Biochemist: Here are the two sequences we are discussing. The target is a YlxR domain-containing protein from Spiroplasma, and the binder is a nanobody. Residues are numbered sequentially along each chain.
Target: MIKKKEVLRKDIATGKMFPRNFLTRIVKNKKGEISVDLSYKAHGKGVYILLNEVSIKKLIQKSLLDRAYRTSINKNVYQKIEEELLALLKNE
Starting nanobody: QVQLQESGGGLVQAGSSLRLACAATGSFFYTPETGWYRQAPGKQRGMVAIIGTHGRTNYADSVKGRFTISRDNAKNTVYLQMNSLKPEDTATYYCHAVLVILRGGELPLSDYWGQGTQVTVSS

Backbone model:
């Protein structure tokens, strides 16, 4: 059943709102480190994405983290995040 | 257009095992949650096991350690392995899925129920 009380968050790939627990969180901490956050609780600025190949490709091709965090993000950070997301997708 | 097809129910002796399967067919973009619910006569339908995003699972206390939910994404099928069955497990078992539907440029969430499969455990 669809849970009525889960917080809605925007999927950065589509711009549409989904329950948070249906999305994968990416977090930027105060040190500027960016990582995938499976707990939803890591401290920092979170952004959310649907976990599928189309969304992951768009994240990279459109530099969606640059827009979401309002700063230039290094290409090697994008590569690390892509690898983490693809690994999660393979195990889903 | 989306359909959930359940299979694997039956009549078994206490202590036996069964494996239920729920196959999803149709056009959808993403399936964040699939699970099994059961309903015995005179009772409300209750959660048995759910598998969600990142492969996270949740089980009713009454089935922990005996039932295992798993997912085969290549077949769009979710399984419930039911071991050490008890008469109290007798119920109609329903598959339930939450899907992000692919419909034009829209991606609405919808939930779907299967028709149910009977599991009867005799003592």
């Amino acid at each position: 059943m669809i849970k009525k009380k889960e917080v809605l968050r925007k999927d950065i790939a589509t711009g549409k709102m989904f329950p948070r627990n249906f999305l994968t969180r990416i977090v930027k901490n105060k040190k500027g480190e960016i990582s995938v956050d499976l707990s939803y609780k890591a401290h920092g600025k979170g952004v959310y994405i649907l976990l599928n190949e189309v969304s992951i490709k768009k994240l990279i091709q459109k530099s969606l983290l640059d827009r979401a965090y309002r700063t230039s993000i290094n290409k090697n950070v994008y590569q690390k995040i892509e690898e983490e997301l693809l690994a999660l997708l393979k195990n889903e | 257009q989306v359909q959930l097809q359940e299979s694997g129910g039956g009549l078994v002796q206490a202590g036996s095992s069964l494996r239920l399967a729920c196959a999803a067919t149709g056009s959808f973009f993403y399936t964040p949650e699939t699970g099994w619910y059961r309903q015995a006569p005179g009772k409300q339908r209750g959660m048995v096991a759910i598998i969600g995003t990142h492969g996270r699972t949740n089980y009713a206390d009454s089935v922990k350690g005996r039932f295992t939910i798993s997912r085969d994404n290549a077949k769009n099928t979710v399984y419930l392995q039911m071991n050490s069955l008890k008469p109290e497990d007798t119920a109609t078992y329903y598959c339930h899925a939450v899907l992000v539907i692919l419909r034009g440029g829209e991606l609405p969430l919808s939930d779907y129920w299967g028709q149910g499969t009977q599991v009867t455990v005799s003592s």
Which part of the target does the nanobody sit on?

Structural biologist: In the starting model, it covers a largely greasy patch with polar edges. The target's Phe18, Phe22, Leu50, Leu51 and Val54 offer hydrophobic surface, while Thr24, Asn52 and the last residue, Glu92, offer polar groups. The binder's CDR1 residue Phe29 lies on Leu50, Asn52 and Val54, and Tyr30 beside it packs on Leu50 and Leu51 and hydrogen-bonds to Glu92. In CDR2, Thr53 and His54 reach Asn21, Phe22 and Thr24. In CDR3, Val98, Val100 and Leu109 cover Phe18 and Phe22. No binding has been measured: a model predicts both the structures and every effect on binding, so whether any of these designs really binds is unknown.

Biochemist: Explain what Phe29 to Leu in CDR1, combined with Val100 to Thr in CDR3, does to binding.

Structural biologist: The pair is predicted to impair it. Phe29 packs on the target's Leu50, Asn52 and Val54, but Leu29 keeps only a faint contact with Val54. Val100 packs on Phe18, whereas Thr100 grazes Leu50. Tyr30 gains Asn52 and Thr53 gains a hydrogen bond to the backbone of Phe22, apparently too little to compensate. The likely reason is lost hydrophobic contact, though the two mutations can't be separated. The starting sequence remains the parent sequence.

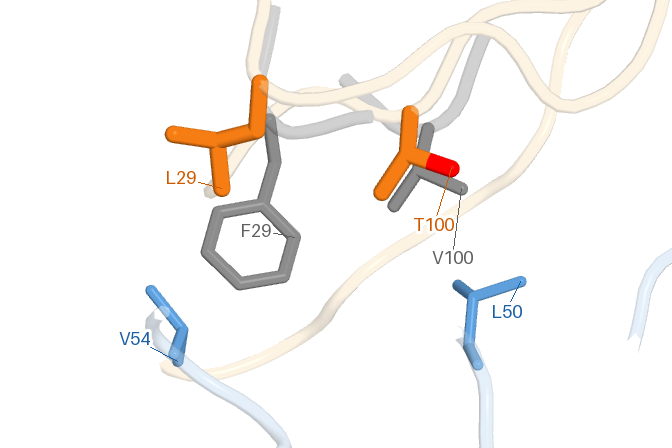
Phe29 to Leu and Val100 to Thr near the target's Leu50 and Val54, with the old side chains in gray, the new ones in orange and the target's residues in blue. Each close-up shows one of several predicted models, with close polar atoms joined by dashes; only those that persist from model to model count as bonds in the text.

Biochemist: Tell me whether Tyr30 to Arg in CDR1, with Gly105 to Ser in CDR3, affects how the binder binds the target.

Structural biologist: It seems to: predicted binding weakens by a large margin. In the parent sequence, Tyr30 packs on Leu50 and Leu51 and hydrogen-bonds to Glu92, while Gly105 only brushes Lys16. The model can't place this mutant reliably, so there are no new contacts to compare. Arginine could suit the acidic Glu92, but it lacks the aromatic ring that tyrosine lays on the leucines, which may be the problem. The parent sequence stays.

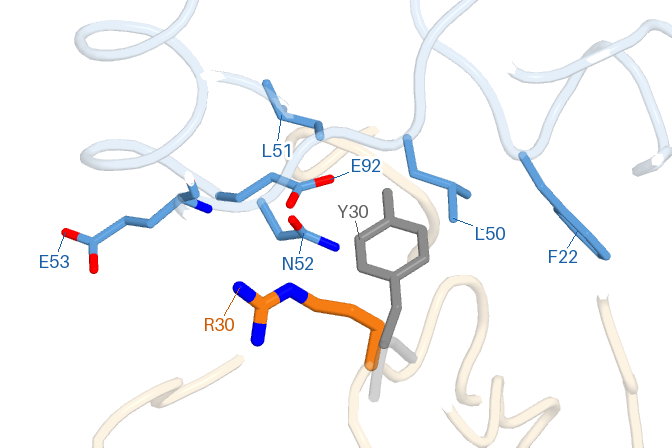
Tyr30 to Arg, laid onto the earlier design's pose, near the target's Leu50, Leu51 and Glu92.

Biochemist: Describe how the mutant with Tyr30 to Trp and Gly52 to Gln, the latter in CDR2, binds compared with the parent sequence.

Structural biologist: It is predicted to bind more weakly. Trp30 keeps an aromatic ring and packs on Phe22, Leu50 and Asn52, with a hydrogen bond to the backbone of Leu51. It gives up tyrosine's hydrogen bond to Glu92, however, and Thr53 loses its bond to the backbone of Asn21. Gln52, replacing a glycine with no steady contact, hardly meets Asn21. The missing Glu92 bond may matter, but glutamine could share the blame. The parent sequence is unchanged.

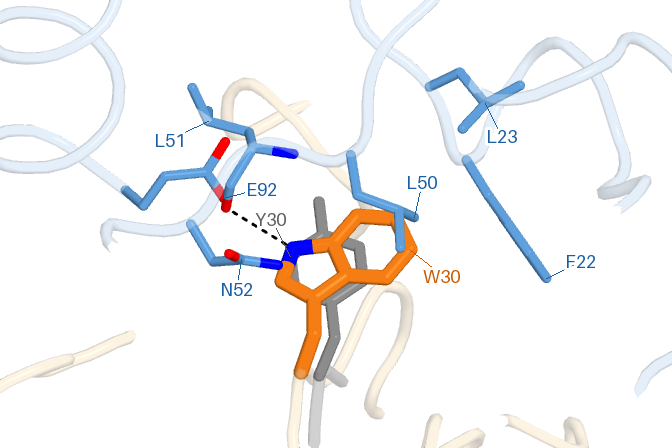
Tyr30 to Trp near the target's Phe22, Leu50, Leu51, Asn52 and Glu92.

Biochemist: Can I order Tyr30 to Arg with Gly105 to Tyr without worrying about losing binding?

Structural biologist: No, binding likely drops, and the predicted loss is large. The same Tyr30 contacts with Leu50, Leu51 and Glu92 are at stake, and again the model settles on no reliable pose. Arginine at 30 now fails beside two different residues at 105, which makes it the likelier culprit, although neither pair tests it alone. We keep the parent sequence.

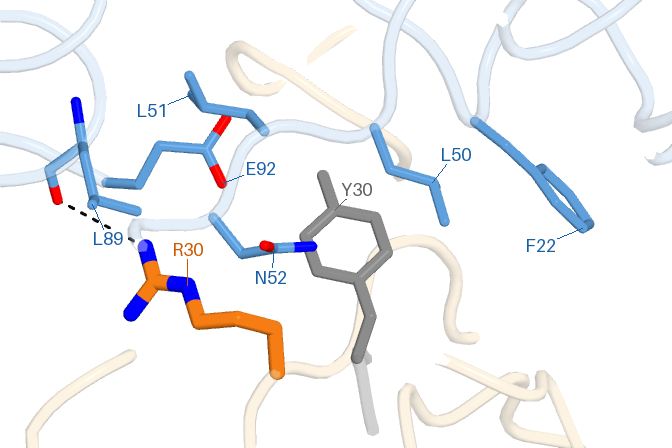
Tyr30 to Arg near the target's Leu50, Leu51, Leu89 and Glu92.

Biochemist: Would ordering Thr53 to Lys plus His54 to Lys, both in CDR2, give me a better binder than I have now?

Structural biologist: No, a much worse binder, according to the prediction. Thr53 hydrogen-bonds to the backbone of Asn21 and packs on Phe22. His54 hydrogen-bonds to Thr24, packs on Thr24 and Leu38, and uses its own backbone to bond to Glu92. With both lysines the pose becomes unreliable. Two long, charged chains probably fit poorly where compact ones sat, but the contacts can't confirm that. The parent sequence carries on.

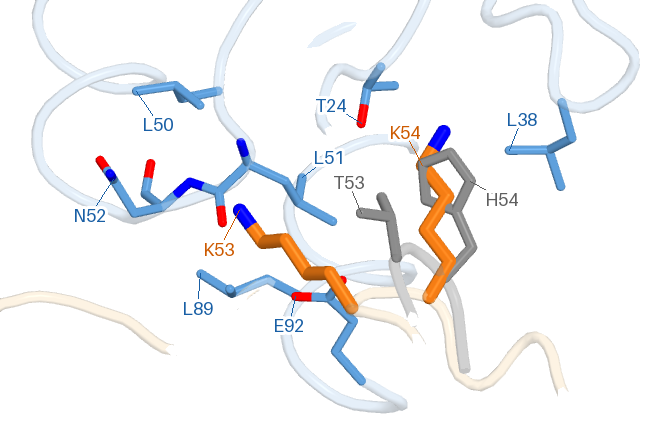
Thr53 to Lys and His54 to Lys, laid onto the earlier design's pose, near the target's Thr24, Leu38 and Glu92.

Biochemist: True or false: Tyr30 to Leu with Val98 to Ser, in CDR3, would cost the binder some of its binding to the target.

Structural biologist: True, much of the binding is predicted to be lost. Leu30 stays hydrophobic but can't make tyrosine's side-chain hydrogen bond to Glu92. Ser98 replaces a valine that packs on Ile2 and Phe22 with something smaller and more polar. Either change could hurt, and without a dependable pose we can't apportion the loss. The parent sequence stands.

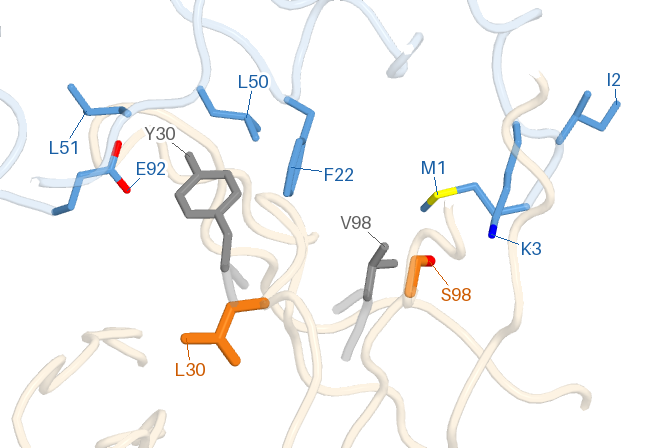
Tyr30 to Leu and Val98 to Ser near the target's Ile2, Phe22, Leu50, Leu51 and Glu92.

Biochemist: Explain what Pro32 to Asn in CDR1 and Arg56 to Tyr in CDR2 do to binding together.

Structural biologist: They are predicted to impair it severely. Pro32 packs on Phe22, and Arg56 hydrogen-bonds to the backbone of Leu38. Asparagine offers Phe22 a more polar surface, and tyrosine removes arginine's positive charge, but the model finds no trustworthy pose to show which matters. The parent sequence is still the start.

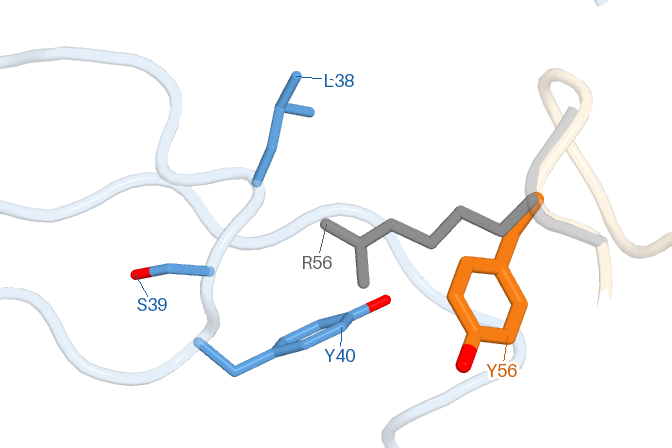
Arg56 to Tyr, laid onto the earlier design's pose, near the target's Leu38, Ser39 and Tyr40.

Biochemist: Tell me whether Gly55 to Arg in CDR2, with Gly105 to Glu in CDR3, affects binding.

Structural biologist: It seems to: predicted binding improves. Gly55 only skims Glu92, but Arg55 packs on Asn91 and Glu92 and hydrogen-bonds to the backbone of both. A long, positive side chain plausibly suits this acidic chain end. Glu105 has no steady contact, so its share is unclear. There are costs: Phe29 leaves Leu50, His96 loses its bond to the backbone of Met1, and Thr53 trades the backbone of Asn21 for that of Phe22. This mutant becomes the parent sequence.

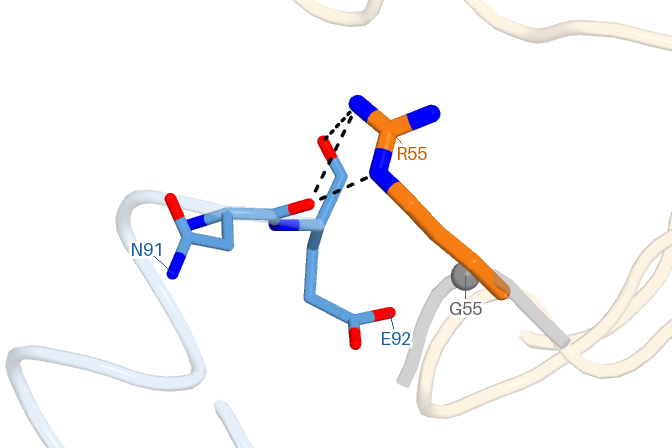
Gly55 to Arg near the target's Asn91 and Glu92.

Biochemist: Describe how the mutant with Phe29 to Leu and Val100 to Leu binds compared with that new parent sequence.

Structural biologist: It is predicted to bind more tightly. Leu29 packs on Asn52 and Val54, just as Phe29 does. Val100 has no steady contact in this parent, while Leu100 packs on Leu50 and Asn52. Tyr30 also gains packing on Leu89 and Glu92 and a hydrogen bond to Glu92. The larger hydrophobic side chain at 100 is a reasonable explanation, though the mutations came together. Both are carried forward.

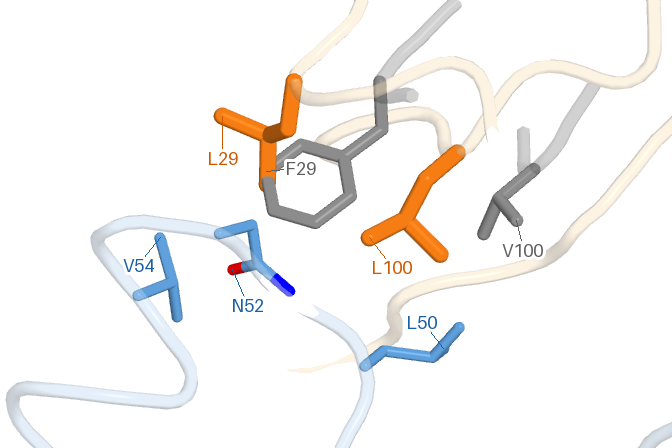
Phe29 to Leu and Val100 to Leu near the target's Leu50, Asn52 and Val54.

Biochemist: Can I order Leu29 to Phe, the reversal, with Thr53 to Arg without worrying about losing binding?

Structural biologist: No, binding likely drops, and by a lot. Phe29 matches Leu29's contacts with Asn52 and Val54. Arg53 still packs on Phe22 and gains a salt bridge with Glu92, but loses threonine's hydrogen bond to the backbone of Phe22. Meanwhile Tyr30 loses Leu89 and Glu92. The new charge pair may come at the expense of Tyr30's place at Glu92. The parent sequence keeps Leu29 and Thr53.

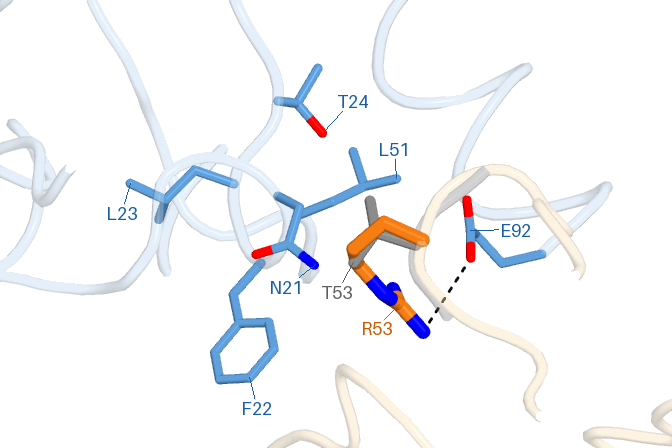
Thr53 to Arg near the target's Phe22, Thr24, Leu51 and Glu92.

Biochemist: Would ordering Gly52 to Tyr with Thr53 to Ile give me a better binder than I have now?

Structural biologist: No, a far worse one is predicted. Tyr52 gains packing on Asn21, and Ile53 still packs on Phe22, but isoleucine's side chain can't hydrogen-bond to the backbone there. The whole pose shifts: Leu29 leaves Asn52 and Val54, and Tyr30 leaves Leu89. The lost polar group at 53 may contribute, as may the bulk added at 52. The parent sequence stays put.

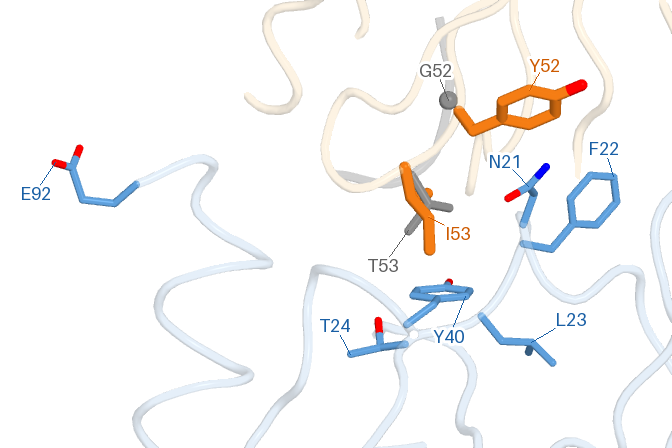
Gly52 to Tyr and Thr53 to Ile near the target's Asn21, Phe22, Thr24 and Glu92.

Biochemist: True or false: Leu29 to Phe with Pro108 to Asp, in CDR3, would cost the binder some of its binding.

Structural biologist: False; it is predicted to gain binding. Pro108 has no steady contact, whereas Asp108 packs on the target's Lys16. Nearby, Glu106 gains a salt bridge with Lys16, and the backbone of Leu107 hydrogen-bonds to it. Acidic side chains around a lysine are a plausible source of the gain. Phe29 keeps Val54 but drops Asn52, so it shows no obvious contribution. The mutant, with phenylalanine back at 29, is the new parent sequence.

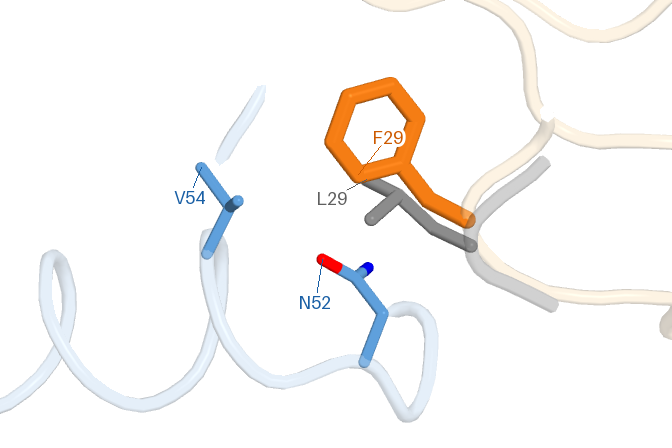
Leu29 to Phe near the target's Asn52 and Val54.

Biochemist: Explain what Tyr30 to Asn with Thr53 to Asp does to binding.

Structural biologist: It is predicted to impair binding greatly. Tyr30 packs on Leu51, Leu89 and Glu92 and hydrogen-bonds to Glu92; Asn30 retains only a hydrogen bond to the backbone of Leu51. Asp53 loses threonine's bond and packing at Phe22 and makes slight contacts with Asn21, Tyr40 and Glu92. His54 lets go of Thr24 too. Losing the aromatic ring and placing an acid near Glu92 both look unfavorable. The parent sequence remains.

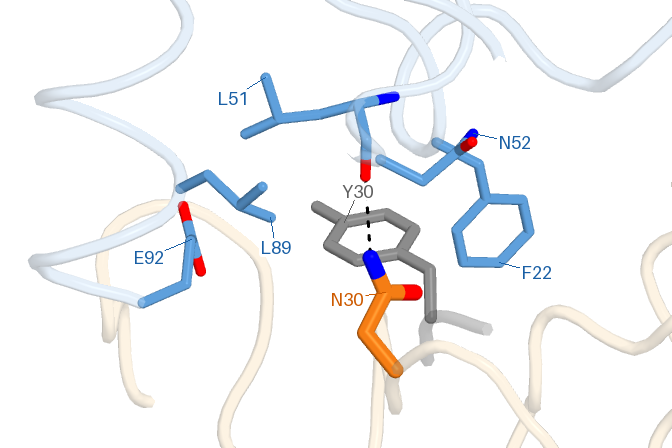
Tyr30 to Asn near the target's Leu51, Leu89 and Glu92.

Biochemist: Tell me whether Pro32 to Leu with Leu100 to Phe affects binding.

Structural biologist: It seems to: predicted binding weakens substantially. Leu32 still packs on Phe22, as proline does. Phe100 keeps Leu50 but swaps Asn52 for Phe18, and Tyr30 loses Leu89 and Glu92. The bulkier ring at 100 may disturb its surroundings, but the contacts don't settle which mutation is responsible. Neither is carried forward.

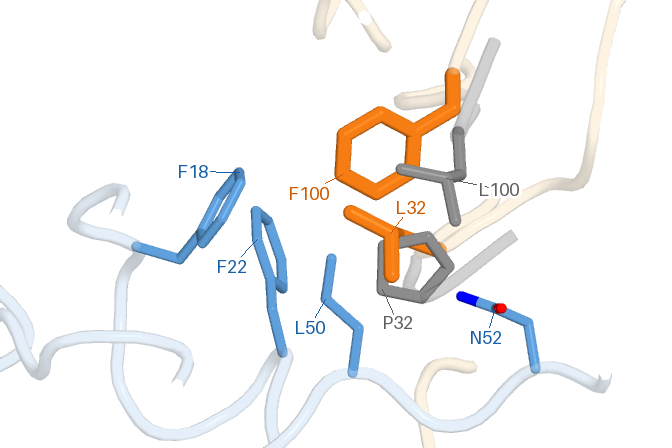
Pro32 to Leu and Leu100 to Phe near the target's Phe18, Phe22, Leu50 and Asn52.

Biochemist: Describe how the mutant with Glu33 to Ile, in CDR1, and Thr53 to Ile binds compared with the parent sequence.

Structural biologist: It is predicted to bind far more weakly. Glu33 packs on Phe22, while Ile33 just reaches Asn21. Ile53 packs on Asn21, Phe22 and Leu23, yet the hydrogen bond to Phe22's backbone is gone. Arg56 also loses Tyr40, and Leu100 loses Asn52. Extra greasy contact at 53 apparently doesn't replace the lost polar one, though Ile33 may add to the damage. The parent sequence holds.

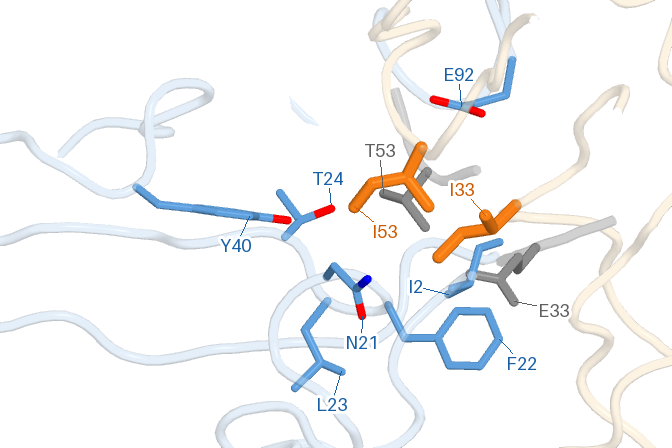
Glu33 to Ile and Thr53 to Ile near the target's Asn21, Phe22, Leu23 and Tyr40.

Biochemist: Can I order Glu33 to Asp with Leu107 to Met, in CDR3, without worrying about losing binding?

Structural biologist: Yes, binding should hold about steady, according to the prediction. Asp33 keeps the negative charge and the packing on Phe22. Met107 keeps Val54 and the backbone hydrogen bond to Lys16, and adds Thr14. These are conservative swaps, which fits the result. Asp108 even gains a salt bridge with Lys16, without a predicted benefit overall. The parent sequence is retained.

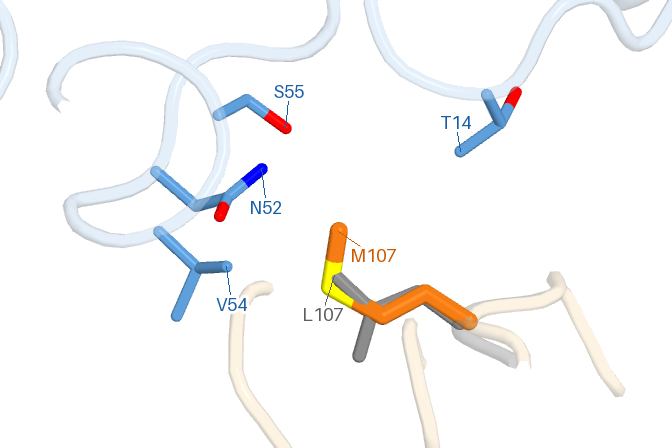
Leu107 to Met near the target's Thr14, Asn52, Val54 and Ser55.

Biochemist: Which design ends up best, and how does it differ from the start?

Structural biologist: The best is the parent sequence that gained Asp108. It carries Gly55 to Arg, Val100 to Leu, Gly105 to Glu and Pro108 to Asp, with Phe29 as at the start. It is predicted to bind far better than the starting nanobody, in a confidently modelled pose.
Best design: QVQLQESGGGLVQAGSSLRLACAATGSFFYTPETGWYRQAPGKQRGMVAIIGTHRRTNYADSVKGRFTISRDNAKNTVYLQMNSLKPEDTATYYCHAVLLILRGEELDLSDYWGQGTQVTVSS

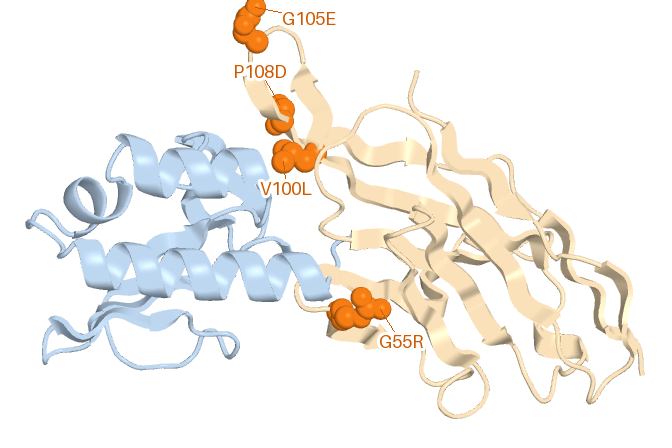
The whole final complex, with the target in pale blue, the binder in pale orange and the side chains that differ from the start as orange spheres.

Biochemist: So what does this target want from a binder?

Structural biologist: The predictions favor tyrosine at 30, where a ring meets the target's leucines and a polar group meets Glu92. Arginine, tryptophan, leucine and asparagine all fared worse there, though always with a partner mutation. At 53 they favor a small side chain that can hydrogen-bond to Phe22's backbone while packing on its ring; lysine, arginine, isoleucine and aspartate all came with large losses, again in pairs.

Around Glu92, a long, positive residue at 55 looks useful, but arginine at 53 doesn't, so placement matters as well as charge. Near Lys16, acids at 106 and 108 look well suited. At 100, leucine beside Leu50 and Asn52 is favored; threonine and phenylalanine each appeared in a losing pair. Position 29 accepts phenylalanine or leucine, depending on its company. Keep hydrophobic residues at 98 and 109 facing Phe22, and keep an acid at 33, where aspartate seems as good as glutamate.

Avoid polar replacements on the greasy patch, bulk or charge at 53, and acids close to Glu92. The value of glutamate at 105 remains open, since it makes no steady contact and was never tried alone.